# Engineering a nanobody against a putative Zn-dependent peptidase

## The starting design

The binder is a 113-residue nanobody, and its target is a putative Zn-dependent peptidase from Candidatus Hepatoplasma crinochetorum, possibly a single domain of it. All structures and outcomes here are computed, and none has been confirmed by experiment.

Target: MENFRRIFMSKNSLILLAKGDVEIAAQIFNYEQIREIRADLKKFEVKILMNYDESYYRVFSVNPKDQTEEELKKAEDEIIKFHANLVNASMKLTPDEVKKIQKLQKEQREQ

Starting nanobody: DVQLQASGGGSVQAGGSLRLSCVASQNISSIEAMGWYRQVPGSQRERVALIYGSIIFYAGSVEGRFTISRDNAKNSIYLQMNNLKPEDSAVYYCRANNSPFYWGQGTQVTVSS

The predicted pose of the binder on its target:
């Protein structure tokens, strides 16, 4: 049986699911308790700091396939996208609202 | 980090008005997203209003009655609440996308019929 990790941004929480040999483990990070969301573009990871803890939790990471400029840029873009999505979710922006913002901002720049 | 302090709550009769203020500890001109949220005991916080750049969102239950605004010169955002209803009674909080994510005490709004 293959191990896996799944990431969900629900209405109120970031949820990390990890499957091991025996059980599925869940980590739940309530957006109200996230103090900081940090992207590291050198390590290709997103970390969070919670109000109740002094240590960062790594919640997302990317391993580029190789060190080509194309694969490094792809990894950076995934990190930037995940970070932006988590920030927007923590402000309770829905995906549809984010799309509306992006459309209107694009229209404003083109004028 | 920008710290935000909400104030301006109080008691008012139904149909009345209140203006909530949220004062930032430093300049807010670079902050893209700022919003007002409210919570009644036993429920989760709900988003009431949000400014994202020049774009404004309102919860359907308050649209037409509440107005969010920002004043960068005073490092503040406001929520003007008109035609208040008992259902608007809650603790109100403000938040920005680069502030501490801890909610603090908020400001109590109580609307009596």
């Amino acid at each position: 049986m293959e191990n896996f990790r799944r990431i969900f941004m629900s209405k109120n929480s970031l949820i990390l699911l990890a499957k091991g040999d025996v059980e599925i483990a869940a980590q739940i990070f309530n957006y109200e308790q996230i103090r900081e969301i940090r992207a590291d573009l050198k390590k290709f990871e997103v970390k969070i700091l919670m109000n109740y803890d002094e240590s960062y939790y790594r919640v997302f990471s990317v391993n580029p396939k190789d060190q080509t400029e194309e694969e490094l840029k792809k990894a950076e873009d995934e990190i930037i996208k995940f970070h932006a999505n988590l920030v927007n979710a923590s402000m309770k922006l829905t995906p549809d609202e984010v799309k509306k913002i992006q459309k209107l901002q694009k229209e404003q720049r083109e004028q | 980090d920008v710290q935000l302090q909400a104030s301006g709550g109080g008691s008012v009769q139904a149909g009345g008005s209140l203006r909530l203020s949220c004062v930032a500890s430093q300049n807010i001109s670079s902050i893209e997203a700022m919003g007002w949220y409210r919570q009644v005991p036993g429920s989760q916080r709900e988003r009431v209003a949000l400014i994202y750049g020049s774009i404004i969102f309102y919860a359907g239950s308050v649209e037409g009655r509440f107005t969010i605004s920002r004043d960068n010169a005073k490092n503040s955002i406001y929520l003007q609440m008109n035609n208040l209803k008992p259902e608007d009674s809650a603790v109100y909080y403000c938040r920005a996308n680069n502030s501490p994510f801890y909610w603090g005490q908020g400001t109590q709004v109580t609307v009596s019929s």

Numbering runs sequentially along each chain, without an antibody scheme. The nanobody's CDR2 residues L50, Y52, I55 and F57 cover target L93 and a helical face bearing E97, I101 and L104. Binder A33 in CDR1 and N97 in CDR3 rest on target M91, while binder F101 meets I37 on a target strand. From the framework, R45 and R47 form salt bridges with target E32 and E97, respectively.

Each mutant is built on the current lead, initially this design, and compared with it.

## Y52R

The complex with Y52R is likely looser than with the current lead. Binder Y52 lies against target L93 and I101, and arginine may suit these nonpolar neighbours poorly. The mutant has no reliable pose, so its own contacts are unknown.

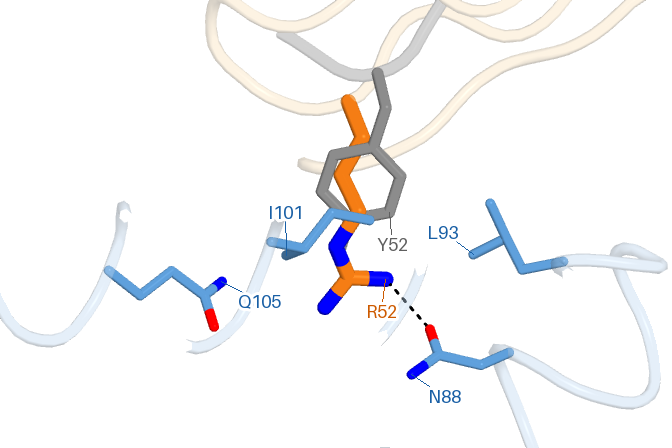
Y52R is shown with target N88, L93, I101 and Q105, with the old side chain gray, the new one orange and target residues blue. Only one of the repeated predictions is pictured each time, with dashes for its possible hydrogen bonds; only those that persist from model to model count as bonds in the text.

## F57Y

For the F57Y mutant, binding probably deteriorates. The CDR2 phenylalanine packs against target E97 and I101, whereas the tyrosine version cannot be placed with confidence. The added hydroxyl may lack room or a hydrogen-bonding partner.

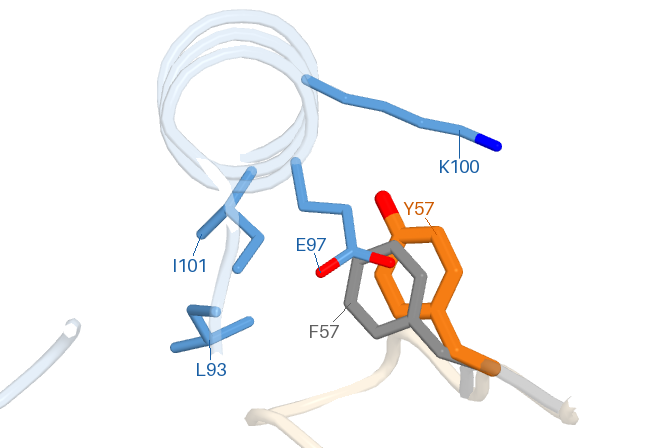
F57Y is shown with target L93, E97, K100 and I101.

## L50A

With L50A, predicted binding goes down. Binder L50 rests on L93 in a target loop, which alanine is probably too short to reach. No dependable pose emerges.

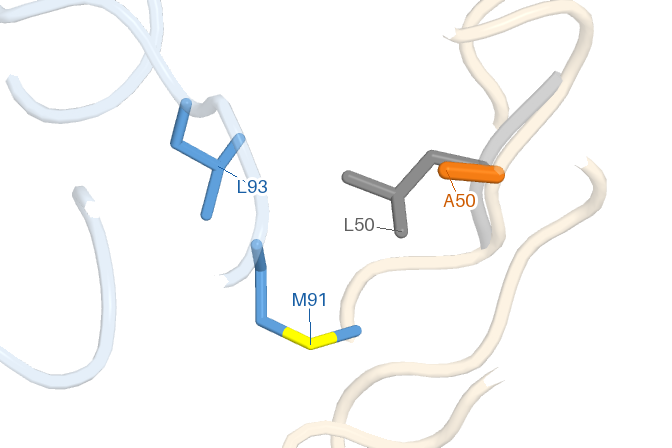
L50A is shown with target M91 and L93.

## L50W

The complex bearing L50W is also likely looser, and its pose is uncertain. Since both shrinking and enlarging the leucine fail, the space beside target L93 seems to call for a medium-sized side chain.

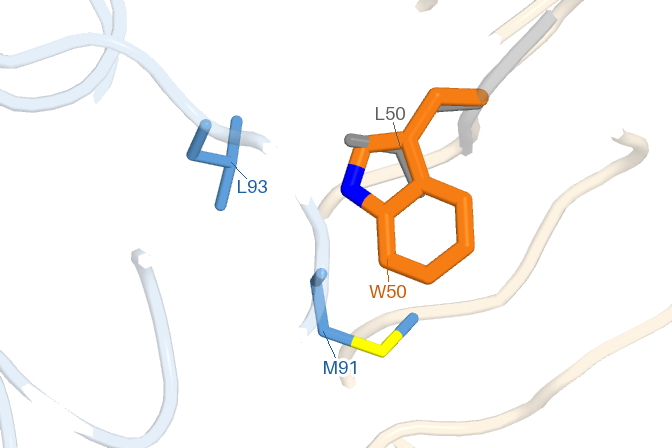
L50W is shown with target M91 and L93.

## Y52T + Y102R

For Y52T + Y102R, binding probably weakens, with no convincing pose. Threonine removes the ring lying on target L93 and I101, while arginine adds charge at a CDR3 position with no consistent target contact. Either change could be responsible.

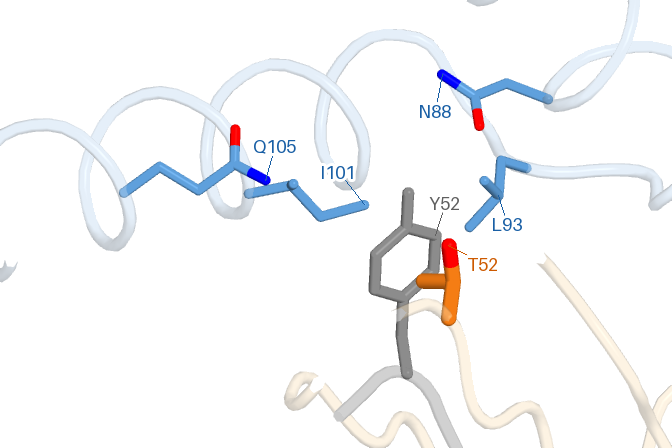
Y52T is shown with target N88, L93, I101 and Q105.

## N97Y

With N97Y, predicted binding goes up, and this mutant becomes the current lead. Both side chains touch target M91, but an aromatic ring plausibly offers methionine a broader surface than asparagine does.

The surroundings adjust too. Binder L50 and Y52 now reach target M91, and binder Q44 hydrogen-bonds to target N30. Y52 leaves target L93, and binder E32 loses its hydrogen bond to target Q105.

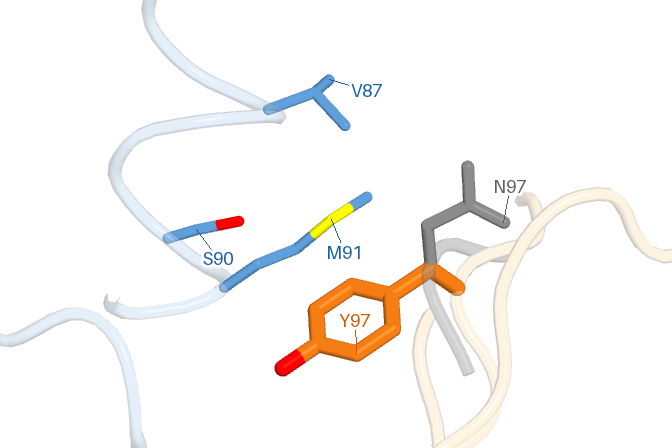
N97Y is shown with target V87, S90 and M91.

## Y52T

The complex with Y52T alone is likely tighter than with the current lead, so the change is kept. The tyrosine packs on target M91 and I101 and hydrogen-bonds to Q105, whereas threonine only grazes I101. Binder R47 gains packing against target K92, but the contacts do not readily explain the improvement.

This casts suspicion on Y102R in the earlier pair, although that mutant also lacked Y97.

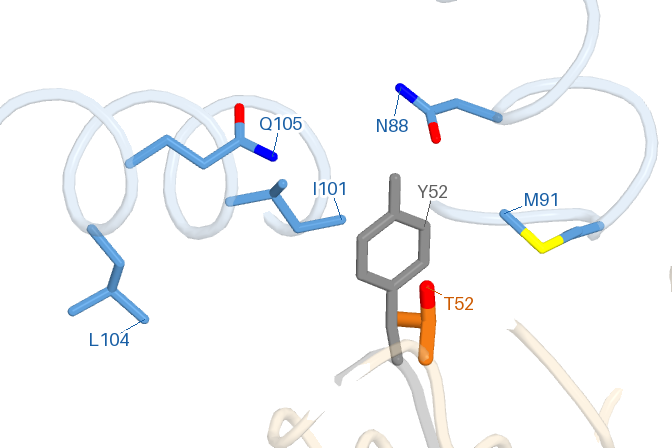
Y52T is shown with target N88, M91, I101, L104 and Q105.

## T52R

For the T52R mutant, binding probably deteriorates sharply, and no reliable pose remains. Arginine has now failed in place of both tyrosine and threonine. Since the bulky tyrosine is tolerated, charge near target I101 is a likelier problem than size alone.

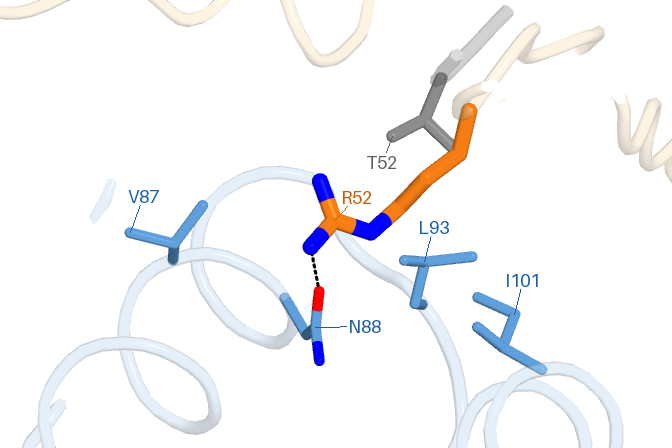
T52R is shown with target V87, N88, L93 and I101.

## F57S

With F57S, predicted binding falls steeply. In the current lead, the ring spans target L93, E97 and I101. Serine could cover little of that surface, and the mutant finds no settled position. Both hydroxyl-bearing replacements thus fare worse than phenylalanine.

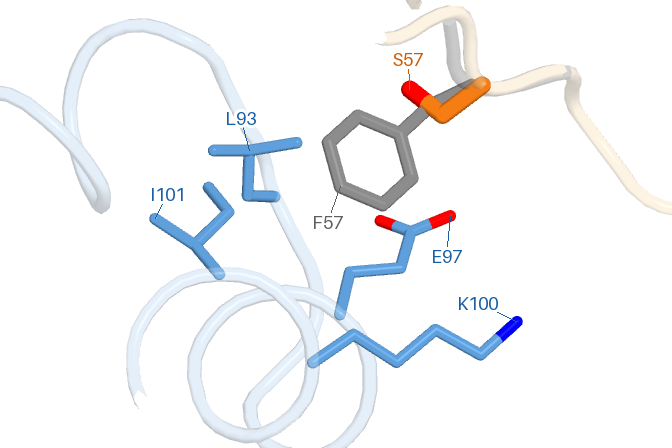
F57S is shown with target L93, E97, K100 and I101.

## I56P + Y97V

The complex bearing I56P + Y97V is likely far looser, with no trustworthy pose. Binder I56 makes no lasting target contact, but proline could distort CDR2, while valine removes the ring from target M91. The effects cannot be separated.

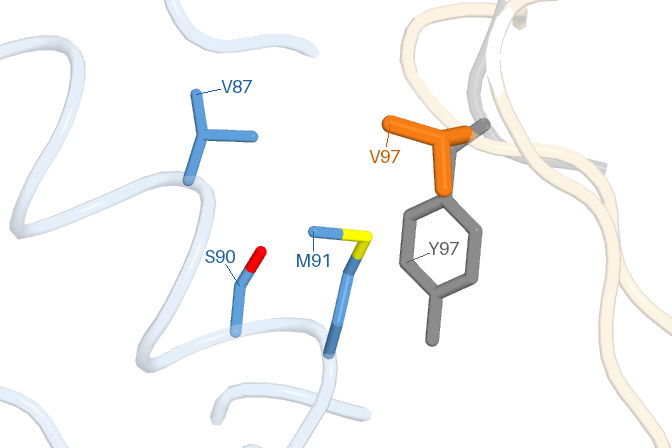
Y97V is shown with target V87, S90 and M91.

## P100G

For the P100G mutant, binding probably improves greatly, making it the current lead. The CDR3 proline packs against target R35, which glycine scarcely touches, and binder S99 loses a hydrogen bond to target E36.

These losses do not account for the gain. Glycine may free the backbone so that neighbouring F101 sits better along the target strand.

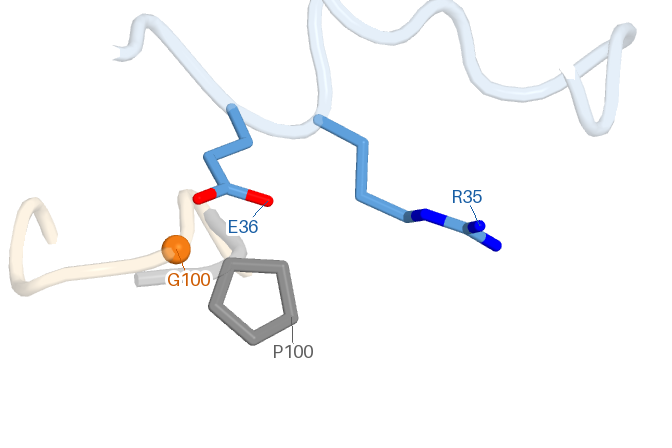
P100G is shown with target R35 and E36.

## F101D

With F101D, predicted binding drops heavily. Binder F101 packs against target I34, R35 and I37, and its backbone hydrogen-bonds to that of R35. Aspartate yields no credible pose, suggesting that a negative charge near the arginine cannot replace the ring's nonpolar packing.

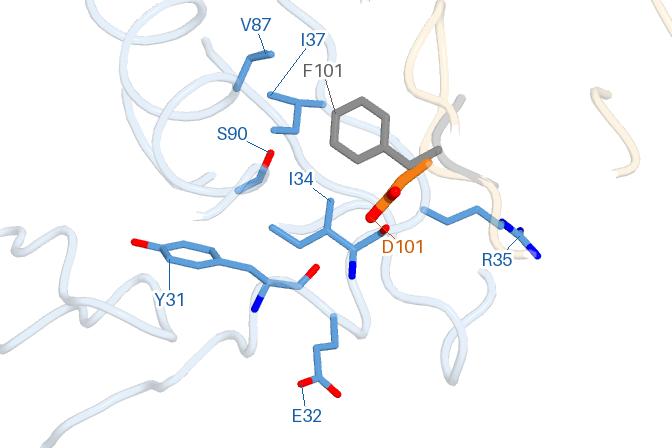
F101D is shown with target Y31, E32, I34, R35, I37, V87 and S90.

## L50Q + Y97I

The complex with L50Q + Y97I is likely much looser, and its arrangement is unresolved. Glutamine puts a polar amide where leucine meets target M91 and L93, and isoleucine takes another ring away from M91's side. Either could spoil this patch.

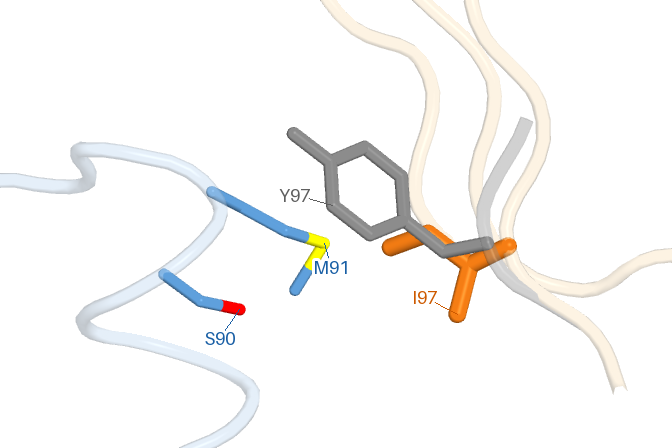
Y97I is shown with target S90 and M91.

## F101W

For the F101W mutant, binding probably deteriorates greatly. Tryptophan keeps the contact with target I34 and the backbone bond to R35, but trades packing on R35 and I37 for S90 and M91, with a hydrogen bond to S90.

Binder A33 gains packing on target M91, and binder R95 shifts its hydrogen bonding from the backbone of target E32 and I34 to that of S90. The larger ring seems to fit the strand less well, and the new contacts apparently do not compensate.

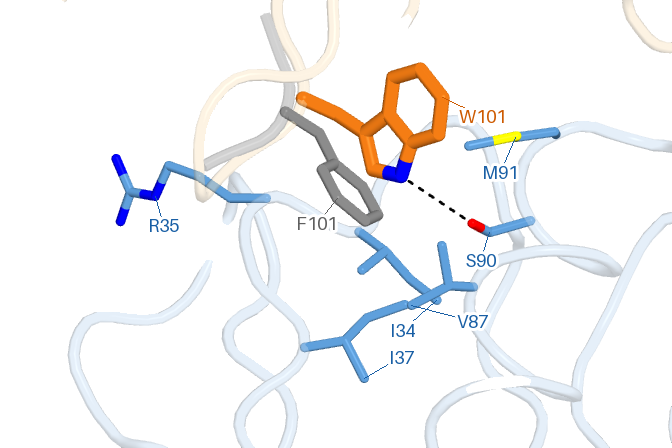
F101W is shown with target I34, R35, I37, V87, S90 and M91.

## A33M + I55F

With A33M + I55F, predicted binding rises, and both changes enter the current lead. Methionine packs against target M91, which alanine only brushes. Phenylalanine retains the isoleucine's contacts with target I101 and L104 and extends to K100.

Binder Y97 also reaches target V87, while binder R95 packs on M91 and hydrogen-bonds to the backbone of target S90, releasing that of target E32. Fuller nonpolar coverage is a plausible cause, though neither change can be credited alone.

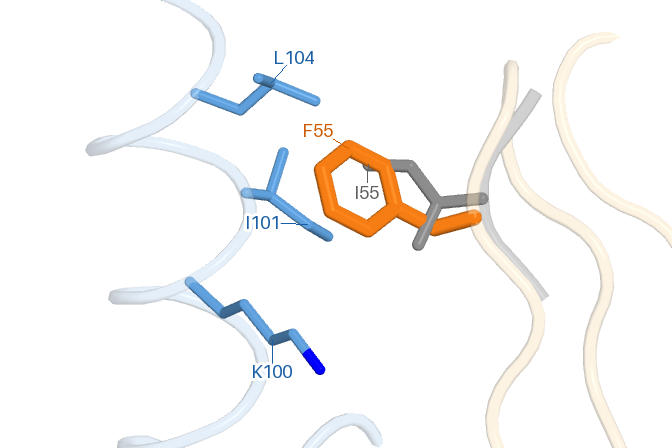
I55F is shown with target K100, I101 and L104.

## F55M

The complex bearing F55M is likely about as tight as with the current lead, which is retained. Methionine reaches the same target residues, K100, I101 and L104, so this helical face appears to accept a large nonpolar side chain with or without a ring.

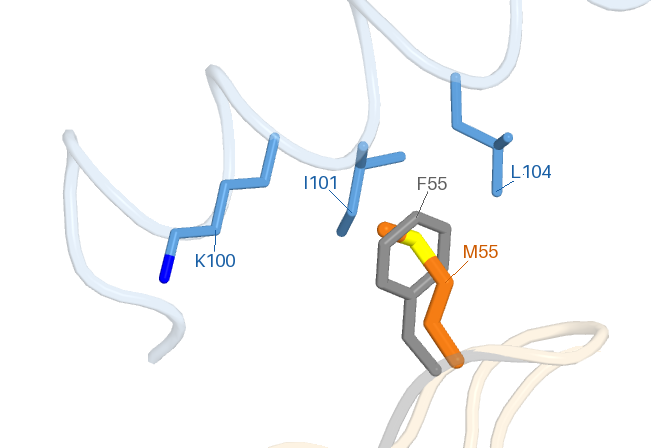
F55M is shown with target K100, I101 and L104.

## Y102D

For the Y102D mutant, binding probably weakens severely. Binder Y102 by now lies against target R35. Aspartate might seem a natural partner for arginine, yet it gives no dependable pose. The ring may be needed for packing or to support CDR3.

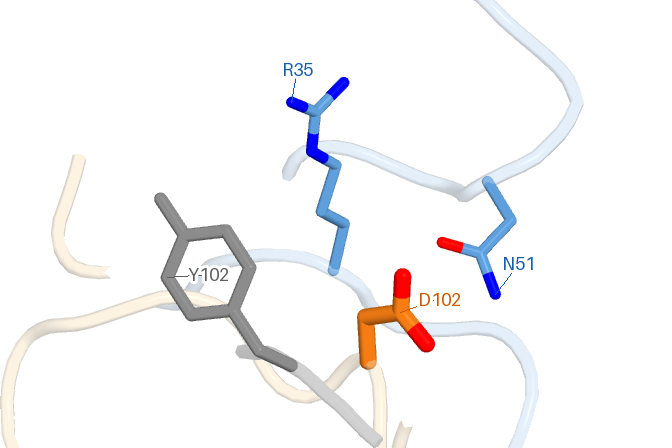
Y102D is shown with target R35 and N51.

## Y58F

With Y58F, predicted binding stays roughly put, and the current lead stands. Either ring in this CDR2 position only skims target E97, so the hydroxyl seems dispensable. Binder R45 loses its salt bridge to target E32, and binder F55 its contact with K100, at no evident cost.

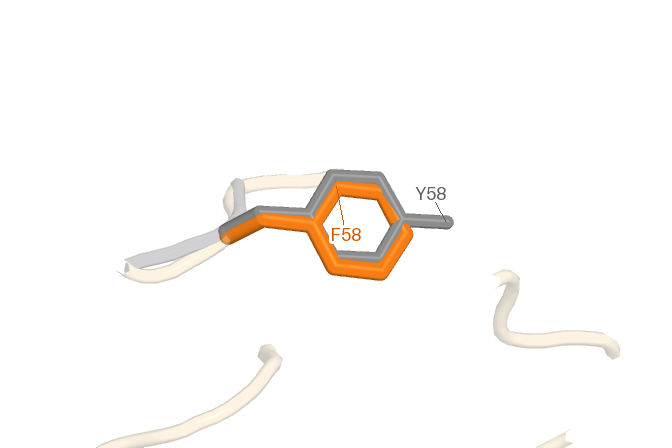
Y58F is shown with no target residue close enough to be drawn.

## Y97G + S99R

The complex with Y97G + S99R is likely far looser and has no reliable pose. Glycine strips away the side chain covering target V87 and M91. Arginine replaces a serine that lightly touches target E36, and any attraction to that glutamate fails to rescue the pair. Neither change is tested alone.

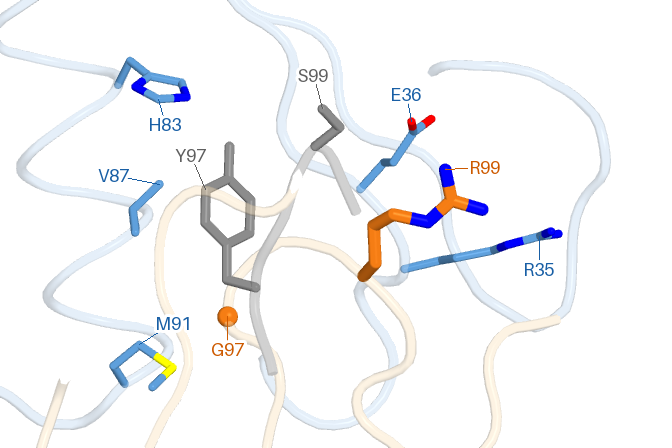
Y97G + S99R is shown with target R35, E36, H83, V87 and M91.

## The final design

The best design carries A33M + Y52T + I55F + N97Y + P100G. It is predicted to bind far better than the starting nanobody, with a confidently modelled interface.

Final nanobody: DVQLQASGGGSVQAGGSLRLSCVASQNISSIEMMGWYRQVPGSQRERVALITGSFIFYAGSVEGRFTISRDNAKNSIYLQMNNLKPEDSAVYYCRAYNSGFYWGQGTQVTVSS

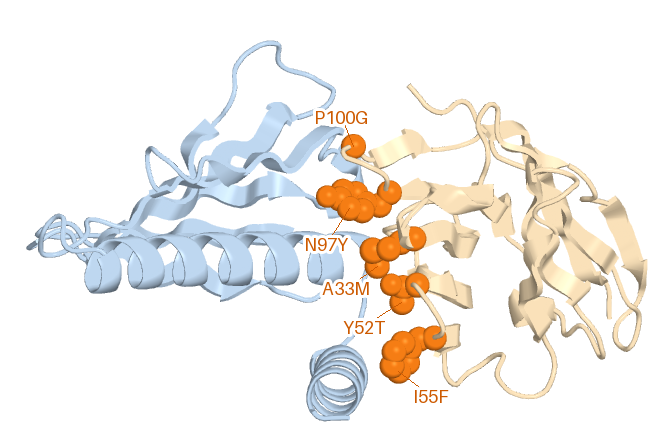
The whole final complex is shown with the target pale blue, the binder pale orange and side chains that differ from the start as orange spheres.

## What this target wants from a binder

The predictions favor close packing around target M91, supplied here by binder M33, Y37, L50, R95, Y97 and F101. Tyrosine outperforms asparagine at binder position 97, and every mutant that removes it does much worse, although each has a second change.

Along target L93 and the following helix, they favor leucine at binder position 50, phenylalanine at 57, phenylalanine or methionine at 55, and a small threonine at 52. Beside the target strand bearing R35, they favor glycine at binder position 100, phenylalanine at 101 and tyrosine at 102. Framework R45, R47 and W103 add polar contacts around target E32, K92 and E97, though these binder positions are never varied.

The binder changes to avoid are arginine at 52, alanine or tryptophan at 50, serine or tyrosine at 57, and tryptophan at 101. Aspartate at 101 or 102 is also disfavored: even beside target R35, the predictions prefer a well-fitted ring to an opposite charge.